# Nanobody substitutions against a Thiolapillus DUF4426 domain-containing protein

Target sequence: MQTLKLVFLSLATLLLTSSLAQAENSTRTDGYTIHHNAFLSTELAPDMASRYNIRRSPNRAVINISIIRNVPGTTGKPVTAKVKVVSHNLRGQVRNIPVREIKEQNAVYYIGEFLVENQESVTFTIEAIPSGENKPLQASLKQQFFTR

Starting nanobody, numbered sequentially along the chain: EVQLVESGGGVVQPGRSLRLSCAASGFTFSSYSMHWVRQAPGKGLEWIGNIKTDGSTNYNPSLKSLVTISRDDSTNTLYLQMNSLRAEDTAIYYCARQSPLFPGGPGNLGRLDSWGKGTLVTVSS

Modelled complex:
């Protein structure tokens, strides 16, 4: 003869995460870092698109790749490479995306342009053989595109 | 030729404030997002934050209360204000220009296509 009901409401502690999800578009491998970004061509300002000879249009996207040799204690060294990019979509279509090399004062880029459909999800596979190396480096990224 | 030249480093006592400058030349400064990055002895590169062309800023959450980034487009100068300095803030501080080919959020060091040589800050009594 004694029933005590204790209802404990746990106080939900709202903890602000001290580390926001940082979208680092890079792959570290074998003493290199491969930086990669895929985006709609319309995200570039017209003068920047013109500078890189990128045609802006609603269904045209860009992948940019930069390969950095890691040098401890430094920001690393941009290197040239043989770069191959292949895309796969959810319908099983596979495309080779031709890339072109662009050298800047302190950067080397590999730029590919391709058409996308609204809401298309694309997985990119990147192979890079840095100058002076024999072994391919591998990187992958996935991007969904929204053309409207 | 793109040039970024940091200045204002040196020896400073703990608890003090310091402002670093970055003089930019060889490009249209007002058209580029700019970043501060640091490297402590024996550690990797740490992103501090950026300032976009419209003056909006983003910061590394671990440093947000300690730093302020500003720019003066009329003098092509980027600034880093640091407050309440601690020994762990001892580092080489770099100014860097964001590549236009990496639009989007902060924190991707591969987006930084031009770097200064850095300025050393030593926090010591």
């Amino acid at each position: 003869m004694q029933t005590l009901k204790l209802v404990f409401l746990s106080l939900a502690t709202l903890l602000l995460t001290s580390s926001l999800a940082q979208a680092e578009n890079s792959t570290r491998t074998d003493g290199y870092t491969i930086h990669h970004n895929a985006f709609l061509s319309t995200e570039l300002a017209p003068d920047m698109a013109s500078r890189y000879n990128i045609r802006r249009s609603p269904n045209r996207a860009v992948i940019n790749i930069s390969i950095i040799r890691n040098v401890p204690g430094t920001t690393g060294k941009p290197v040239t490479a043989k770069v191959k990019v292949v895309s796969h979509n959810l319908r099983g279509q596979v495309r080779n995306i031709p890339v072109r090399e662009i050298k800047e004062q302190n950067a080397v880029y590999y730029i590919g342009e391709f058409l996308v459909e609204n809401q298309e999800s694309v997985t990119f596979t990147i192979e890079a053989i840095p100058s002076g190396e024999n072994k391919p480096l591998q990187a992958s990224l996935k991007q969904q595109f929204f053309t409207r | 030729e793109v040039q970024l030249v940091e200045s204002g480093g040196g020896v400073v006592q703990p608890g003090r404030s310091l402002r670093l400058s970055c003089a930019a030349s060889g490009f249209t400064f007002s058209s580029y997002s700019m970043h501060w990055v640091r490297q402590a002895p024996g550690k990797g590169l740490e992103w501090i934050g950026n300032i976009k062309t419209d003056g909006s800023t983003n910061y590394n959450p671990s440093l947000k209360s300690l730093v302020t980034i500003s720019r003066d487009d009329s003098t092509n100068t980027l600034y880093l204000q640091m407050n309440s300095l601690r020994a762990e803030d001892t580092a080489i501080y770099y100014c860097a220009r964001q590549s236009p080919l990496f639009p989007g959020g902060p924190g991707n060091l591969g987006r930084l296509d031009s770097w200064g040589k850095g300025t050393l800050v030593t926090v010591s009594s």

All structures and binding effects described here are computed predictions, not measurements.

## Round 1

Problem: The binder changes F to Y at position 102 and S to T at position 114, both in CDR3. F102 rests against target H35, H36, N37 and N64, while S114 grazes target N106. Would this tighten or loosen the grip on the target?

Solution: Loosen it, by prediction, so the starting design remains the reference, meaning the best so far. The variant has no reliable bound arrangement. The added hydroxyl may fit poorly at 102, but the substitutions cannot be judged separately.

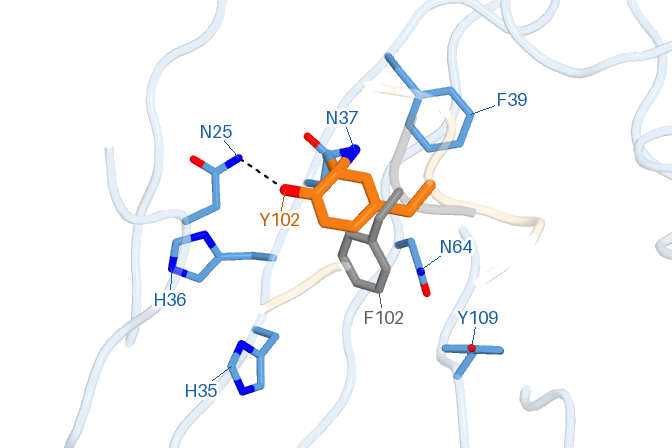
F to Y at binder position 102 near target H35, N37 and N64, with the old side chain gray, the new one orange and target residues blue. The close-ups each come from a single predicted structure, whose polar contacts are dashed; some don't hold up in repeat predictions, and the text doesn't count them.

## Round 2

Problem: Binder Y32, in CDR1, lies against target M48 and hydrogen-bonds to target R51, whose positive charge is close to binder R97 in CDR3. Categorise Y to I at position 32 with R to W at position 97: affinity-enhancing, affinity-reducing or affinity-neutral?

Solution: Strongly affinity-reducing, as predicted against the reference. The new contacts are uncertain. Any relief of charge repulsion may be outweighed by losing the tyrosine's hydrogen bond or accommodating a bulky tryptophan.

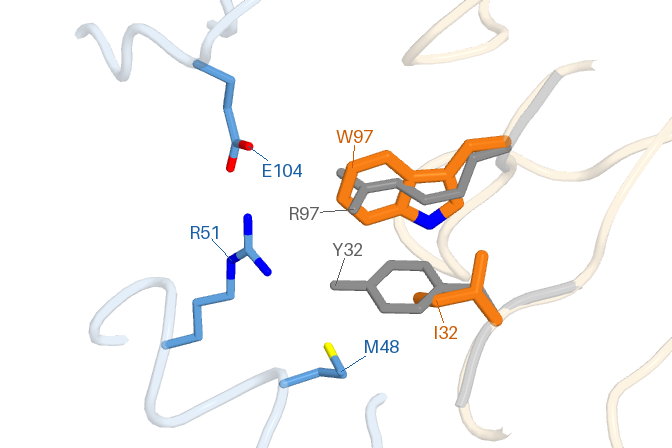
Y to I at position 32 and R to W at position 97, overlaid on the earlier pose beside target M48, R51 and E104.

## Round 3

Problem: The binder's CDR3 takes S to W at position 99 and F to N at position 102. S99 hydrogen-bonds to target Y109, and F102 covers the target patch around H35 and N37. For binding, is this an improvement or a regression over the reference?

Solution: A large predicted regression. No dependable pose emerges. Tryptophan may crowd a site suited to serine, while asparagine offers much less packing surface than phenylalanine.

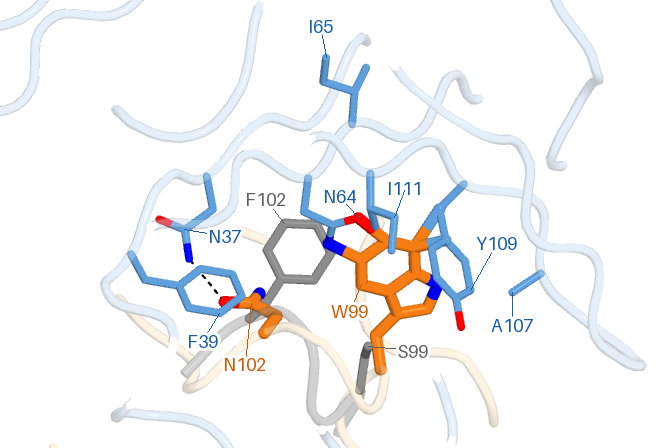
S to W at position 99 and F to N at position 102, with target N37, N64 and Y109.

## Round 4

Problem: In the binder's CDR3, L109 makes no lasting target contact, while D113 hydrogen-bonds to target Y109 near the like-charged target E104. Would L to H at position 109 with D to R at position 113 tighten or loosen the grip?

Solution: Loosen it greatly, in the prediction. The variant cannot be placed with confidence. Reversing the charge looks attractive, but a long arginine may be unable to reproduce aspartate's hydrogen bond.

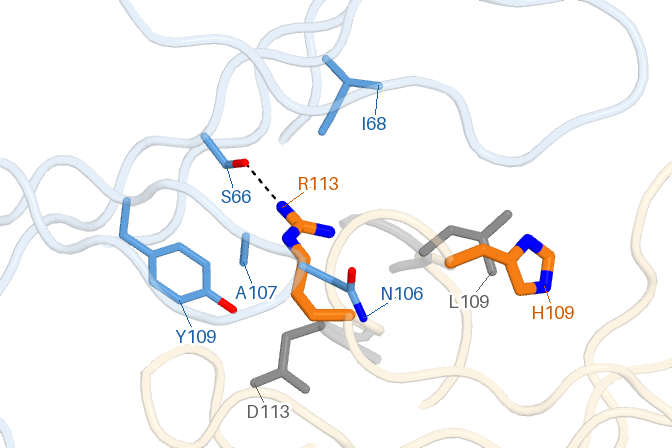
L to H at position 109 and D to R at position 113, with target N106, A107 and Y109.

## Round 5

Problem: Binder F102 lies along target H35 to N37, and binder D113 bonds to target Y109. How would you categorise the effect on affinity of F to T at position 102 with D to S at position 113?

Solution: Affinity-reducing, by prediction. The bound geometry is unresolved. Both side chains shrink, so they may no longer reach their partners.

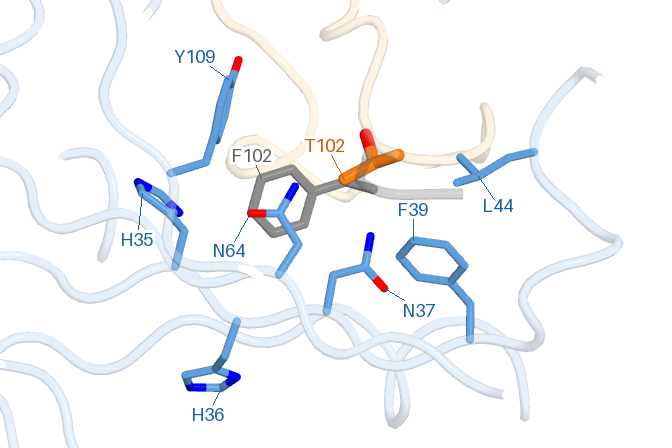
F to T at position 102, with target H35, H36, N37 and N64.

## Round 6

Problem: The binder changes L to V at position 101 and F to W at position 102. L101, in CDR3, nestles among target Y52, N64, Y109 and I111, and F102 meets target H35 to N37 and N64. Does binding improve or regress?

Solution: It is predicted to regress sharply. There is no trustworthy pose to inspect, but valine may underfill one site while tryptophan overfills the next. Keeping both residues hydrophobic appears insufficient.

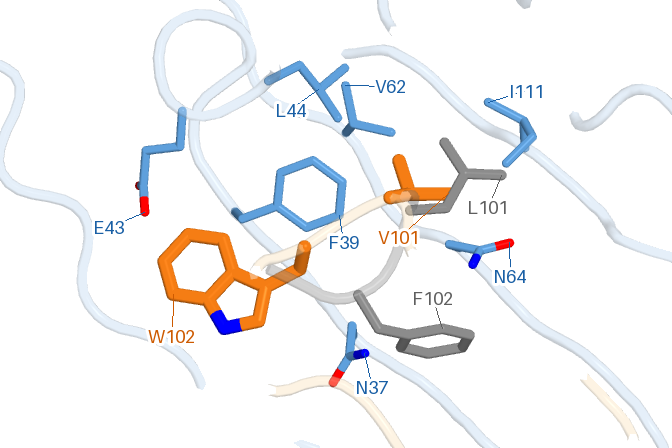
L to V at position 101 and F to W at position 102, with target F39, L44, N64 and I111.

## Round 7

Problem: Binder R97 sits near target R51, and binder L101 occupies the site lined by target Y52, Y109 and I111. Would R to H at position 97 with L to H at position 101 tighten or loosen the grip?

Solution: Loosen it considerably, as modelled. Where the histidines settle is unclear. A polar ring at 101 plausibly suits this largely hydrophobic site less well than leucine, though losing R97 may also matter.

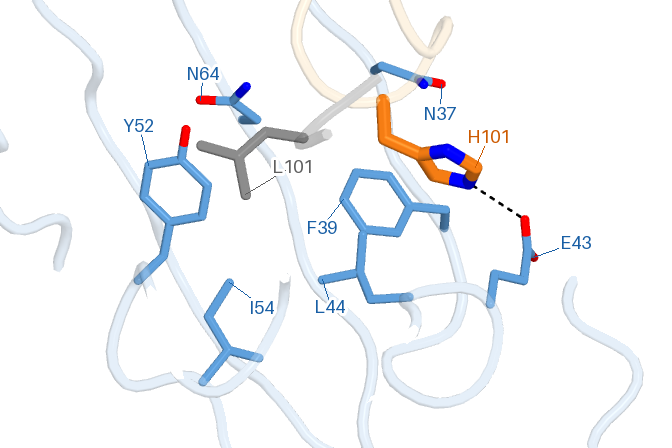
L to H at position 101, with target L44, Y52 and N64.

## Round 8

Problem: Binder F102 presses against target H35 to N37 and N64, while G110, also in CDR3, just brushes target H35. Is F to L at position 102 with G to H at position 110 affinity-enhancing, affinity-reducing or affinity-neutral?

Solution: Affinity-reducing, as computed, with no clear docking arrangement. Leucine lacks the flat aromatic face that this patch may prefer, and histidine may restrict the loop at 110.

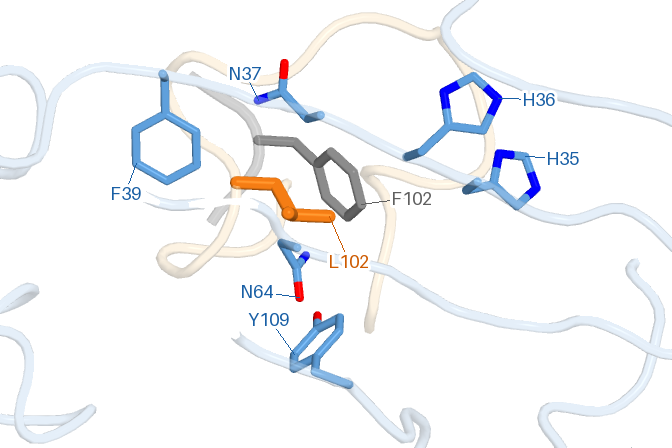
F to L at position 102, overlaid on the earlier pose beside target H35, N37 and N64.

## Round 9

Problem: The binder's CDR3 takes S to D at position 99 and N to P at position 108. The old residues hydrogen-bond to target Y109 and H35, respectively. Is binding an improvement or a regression over the reference?

Solution: A large regression is predicted. The new contacts cannot be assigned. Aspartate may bring a charge into a confined spot, while proline removes a hydrogen-bonding side chain and constrains the backbone.

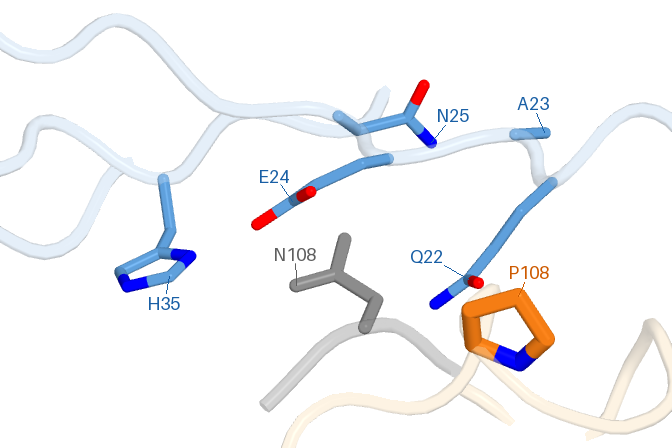
N to P at position 108, superimposed on the earlier pose near target N25 and H35.

## Round 10

Problem: Binder G110 skims target H35, and binder D113 hydrogen-bonds to target Y109. Would G to Y at position 110 with D to S at position 113 tighten or loosen the grip?

Solution: The predicted grip loosens greatly. No reliable complex results. The loop may lack room for tyrosine, and serine may be a poor stand-in for aspartate's carboxylate.

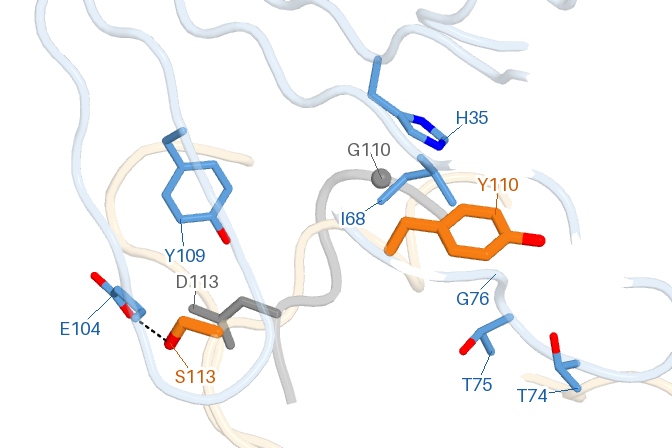
G to Y at position 110 and D to S at position 113, with target H35, E104 and Y109.

## Round 11

Problem: Binder G107 and G110, both in CDR3, lightly touch target Q22 and H35, respectively. Categorise G to S at position 107 with G to T at position 110: does it enhance, reduce or preserve affinity?

Solution: It reduces predicted affinity. The binder adopts a different pose, with S107 making no persistent contact and T110 grazing target M48 and R51. The glycines may permit a loop shape that even small side chains disfavor.

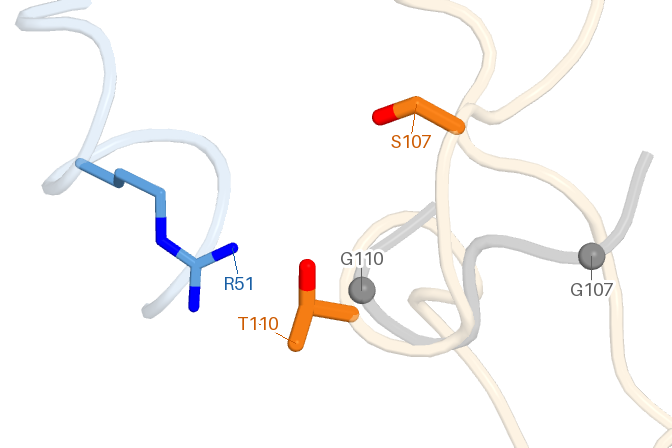
G to S at position 107 and G to T at position 110, with target R51 and the old binder overlaid on the new pose.

## Round 12

Problem: The binder changes S to I at position 99 and G to E at position 110. S99 bonds to target Y109, and G110 has only glancing contact with target H35. For binding, is this an improvement or a regression?

Solution: A large computed regression, with the placement left uncertain. Isoleucine cannot make serine's side-chain hydrogen bond, and glutamate adds bulk and charge where the loop may need neither.

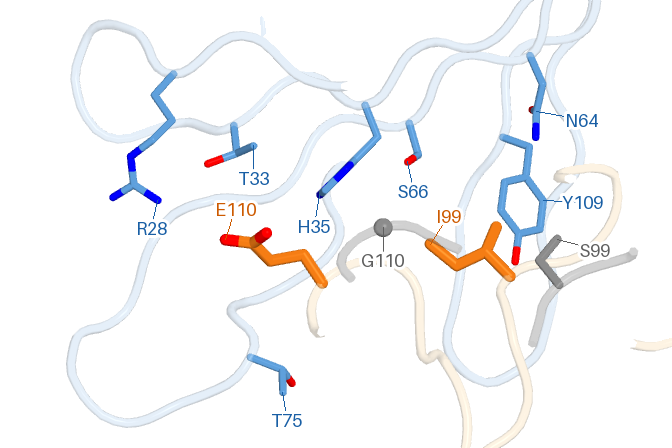
S to I at position 99 and G to E at position 110, with target H35, N64 and Y109.

## Round 13

Problem: Binder N108 and D113 hydrogen-bond to target H35 and Y109, respectively. Would N to P at position 108 with D to S at position 113 tighten or loosen the grip?

Solution: Loosen it markedly, according to the prediction. The pose is unresolved. Both substitutions have appeared in other losing pairs, which suggests, without isolating either, that they disturb the loop's shape or polar contacts.

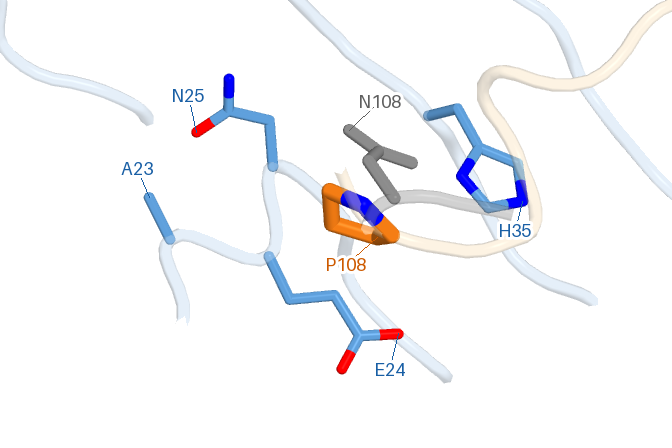
N to P at position 108, overlaid on the earlier pose with target E24, N25 and H35.

## Round 14

Problem: Binder S31, in CDR1, has no consistent target partner, and binder S114 brushes target N106. Is S to D at position 31 with S to D at position 114 affinity-enhancing, affinity-reducing or affinity-neutral?

Solution: Affinity-enhancing, by prediction, and both substitutions enter the new reference. Binder D31 rests against target M48, despite the like charge of target D47 nearby. Binder D114 hydrogen-bonds to target N106, whose amide is a natural partner for a carboxylate. The backbone of binder L101 also gains a hydrogen bond to target N37. These additions plausibly outweigh the repulsion, although neither substitution can take sole credit.

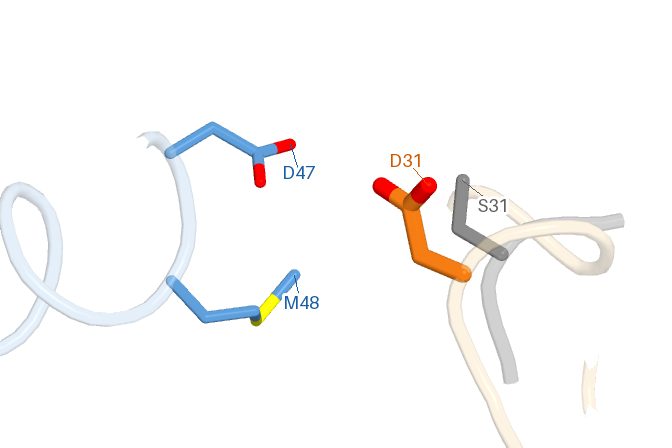
S to D at position 31, with target D47 and M48.

## Round 15

Problem: The binder takes D to S at position 31 and Y to V at position 32. Both old residues lean on target M48, with D31 near target D47 and Y32 bonded to target R51. Does binding improve or regress relative to the new reference?

Solution: It regresses sharply in the prediction. The binder sits differently, with S31 forming a backbone hydrogen bond to target N25 and V32 finding no steady partner. As in round 2, a smaller aliphatic residue may be unable to replace the tyrosine ring.

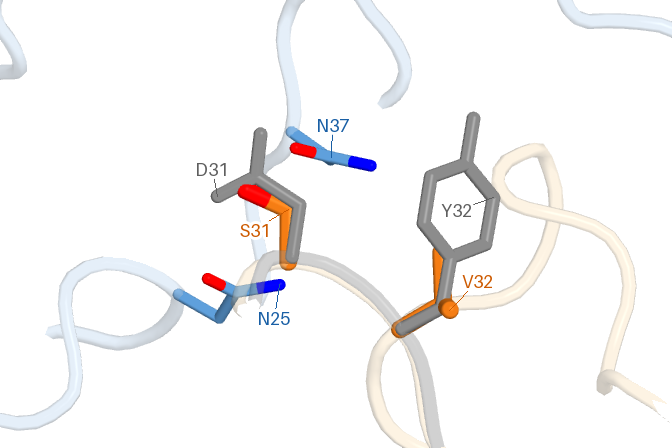
D to S at position 31 and Y to V at position 32, with target N25 and N37 and the old binder overlaid on the new pose.

## Round 16

Problem: Binder G104 and G105, in CDR3, make no sustained contact with the target. Would G to L at position 104 with G to L at position 105 tighten or loosen the grip?

Solution: Loosen it greatly, as modelled. The pose shifts, with binder L104 only grazing target N37 and binder L105 lacking a regular partner. Binder L101 loses its backbone bond to target N37. Replacing adjacent glycines together may strain the loop while adding little packing.

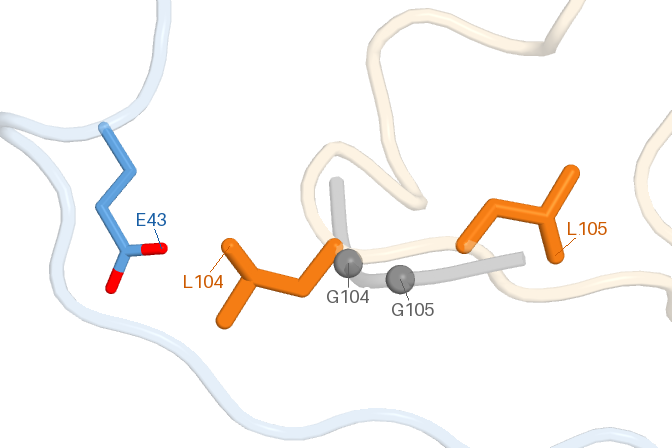
G to L at positions 104 and 105, with target E43.

## Round 17

Problem: In the reference, binder G104 has no stable target contact, and binder N108 now only skims target N25 and H35. How would you categorise the effect on affinity of G to L at position 104 with N to D at position 108?

Solution: Affinity-enhancing, as computed, so both are carried into the reference. The pose shifts, binder D108 hydrogen-bonds to target N25, and binder L101 trades its backbone bond with target N37 for one with target N64. The new carboxylate–amide pairing may help. Binder L104 has no steady partner, so contacts do not explain any contribution it makes. Its presence here suggests that round 16 suffered from L105 or from the two leucines together.

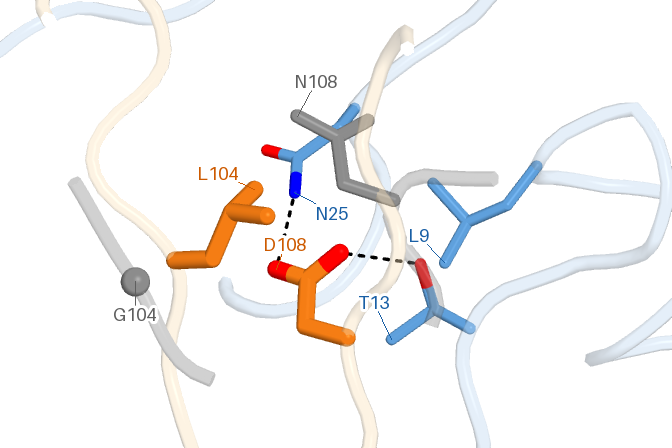
G to L at position 104 and N to D at position 108, with target L9, T13 and N25 and the old binder overlaid on the new pose.

## Round 18

Problem: The binder changes L to F at position 101 and G to W at position 107. L101 sits among target L44, Y52, N64, Y109 and I111, with a backbone bond to N64, while G107 has no lasting contact. For binding, is this an improvement or a regression?

Solution: A large predicted regression. In a shifted pose, binder F101 reaches target I54 and I102, loses target L44 and moves its backbone bond to target N37. Binder W107 merely brushes target L16 and T17. Binder S99 gains packing against target Y109, but binder D31 no longer packs against target M48, nor binder F102 against target S66 and Y109. The added bulk may dislodge neighbouring contacts.

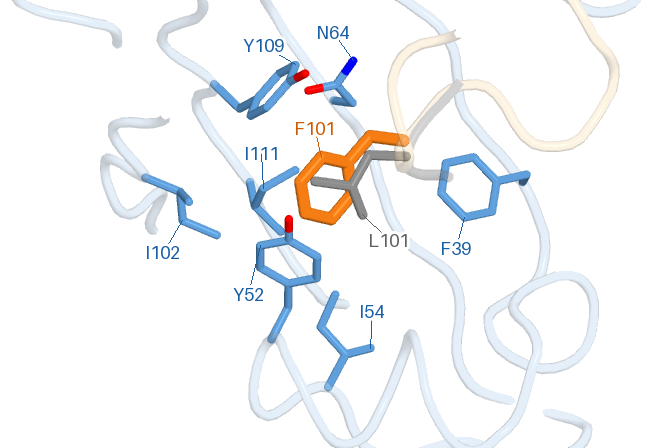
L to F at position 101, with target Y52, I54, N64, I102, Y109 and I111.

## The resulting design

The best design comes from round 17. It carries S to D at positions 31 and 114, G to L at position 104, and N to D at position 108. It is predicted to bind far better than the start, with moderate confidence in the modelled interface.

Final sequence: EVQLVESGGGVVQPGRSLRLSCAASGFTFSDYSMHWVRQAPGKGLEWIGNIKTDGSTNYNPSLKSLVTISRDDSTNTLYLQMNSLRAEDTAIYYCARQSPLFPLGPGDLGRLDDWGKGTLVTVSS

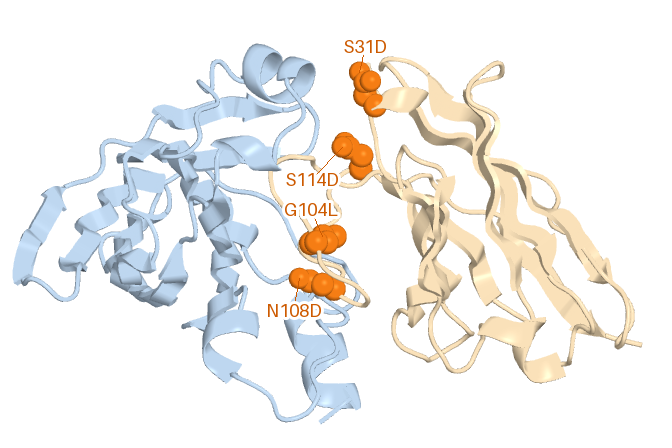
The whole final complex, with the target pale blue, the binder pale orange and side chains that differ from the start shown as orange spheres.

## What this target wants from a binder

The predictions favor a hydrophobic CDR3 core of particular shape. Binder L101 fits among target L44, Y52, N64, Y109 and I111, and binder F102 lies against target H35, N37, N64, S66 and Y109. The flanking binder prolines, P100 and P103, meet target M48 and F39. In CDR1, aromatic Y32 joins D31 against target M48.

Around this core, they favor short hydrogen-bonding side chains: binder S99 and D113 for target Y109, binder D108 for target N25, and binder D114 for target N106. Further support comes from binder R111 at target H35, I68 and T75, and from framework V2 and W115 at target Q105 and T75.

Because substitutions come in pairs, single-position preferences remain inferences. Even so, the predictions argue against resizing binder L101 or F102, swapping Y32 for an aliphatic residue, or replacing the glycines at 105, 107 and 110. They also discourage removing binder R97 or D113 merely because a like charge is nearby. They favor keeping the core intact and adding small polar contacts at its rim.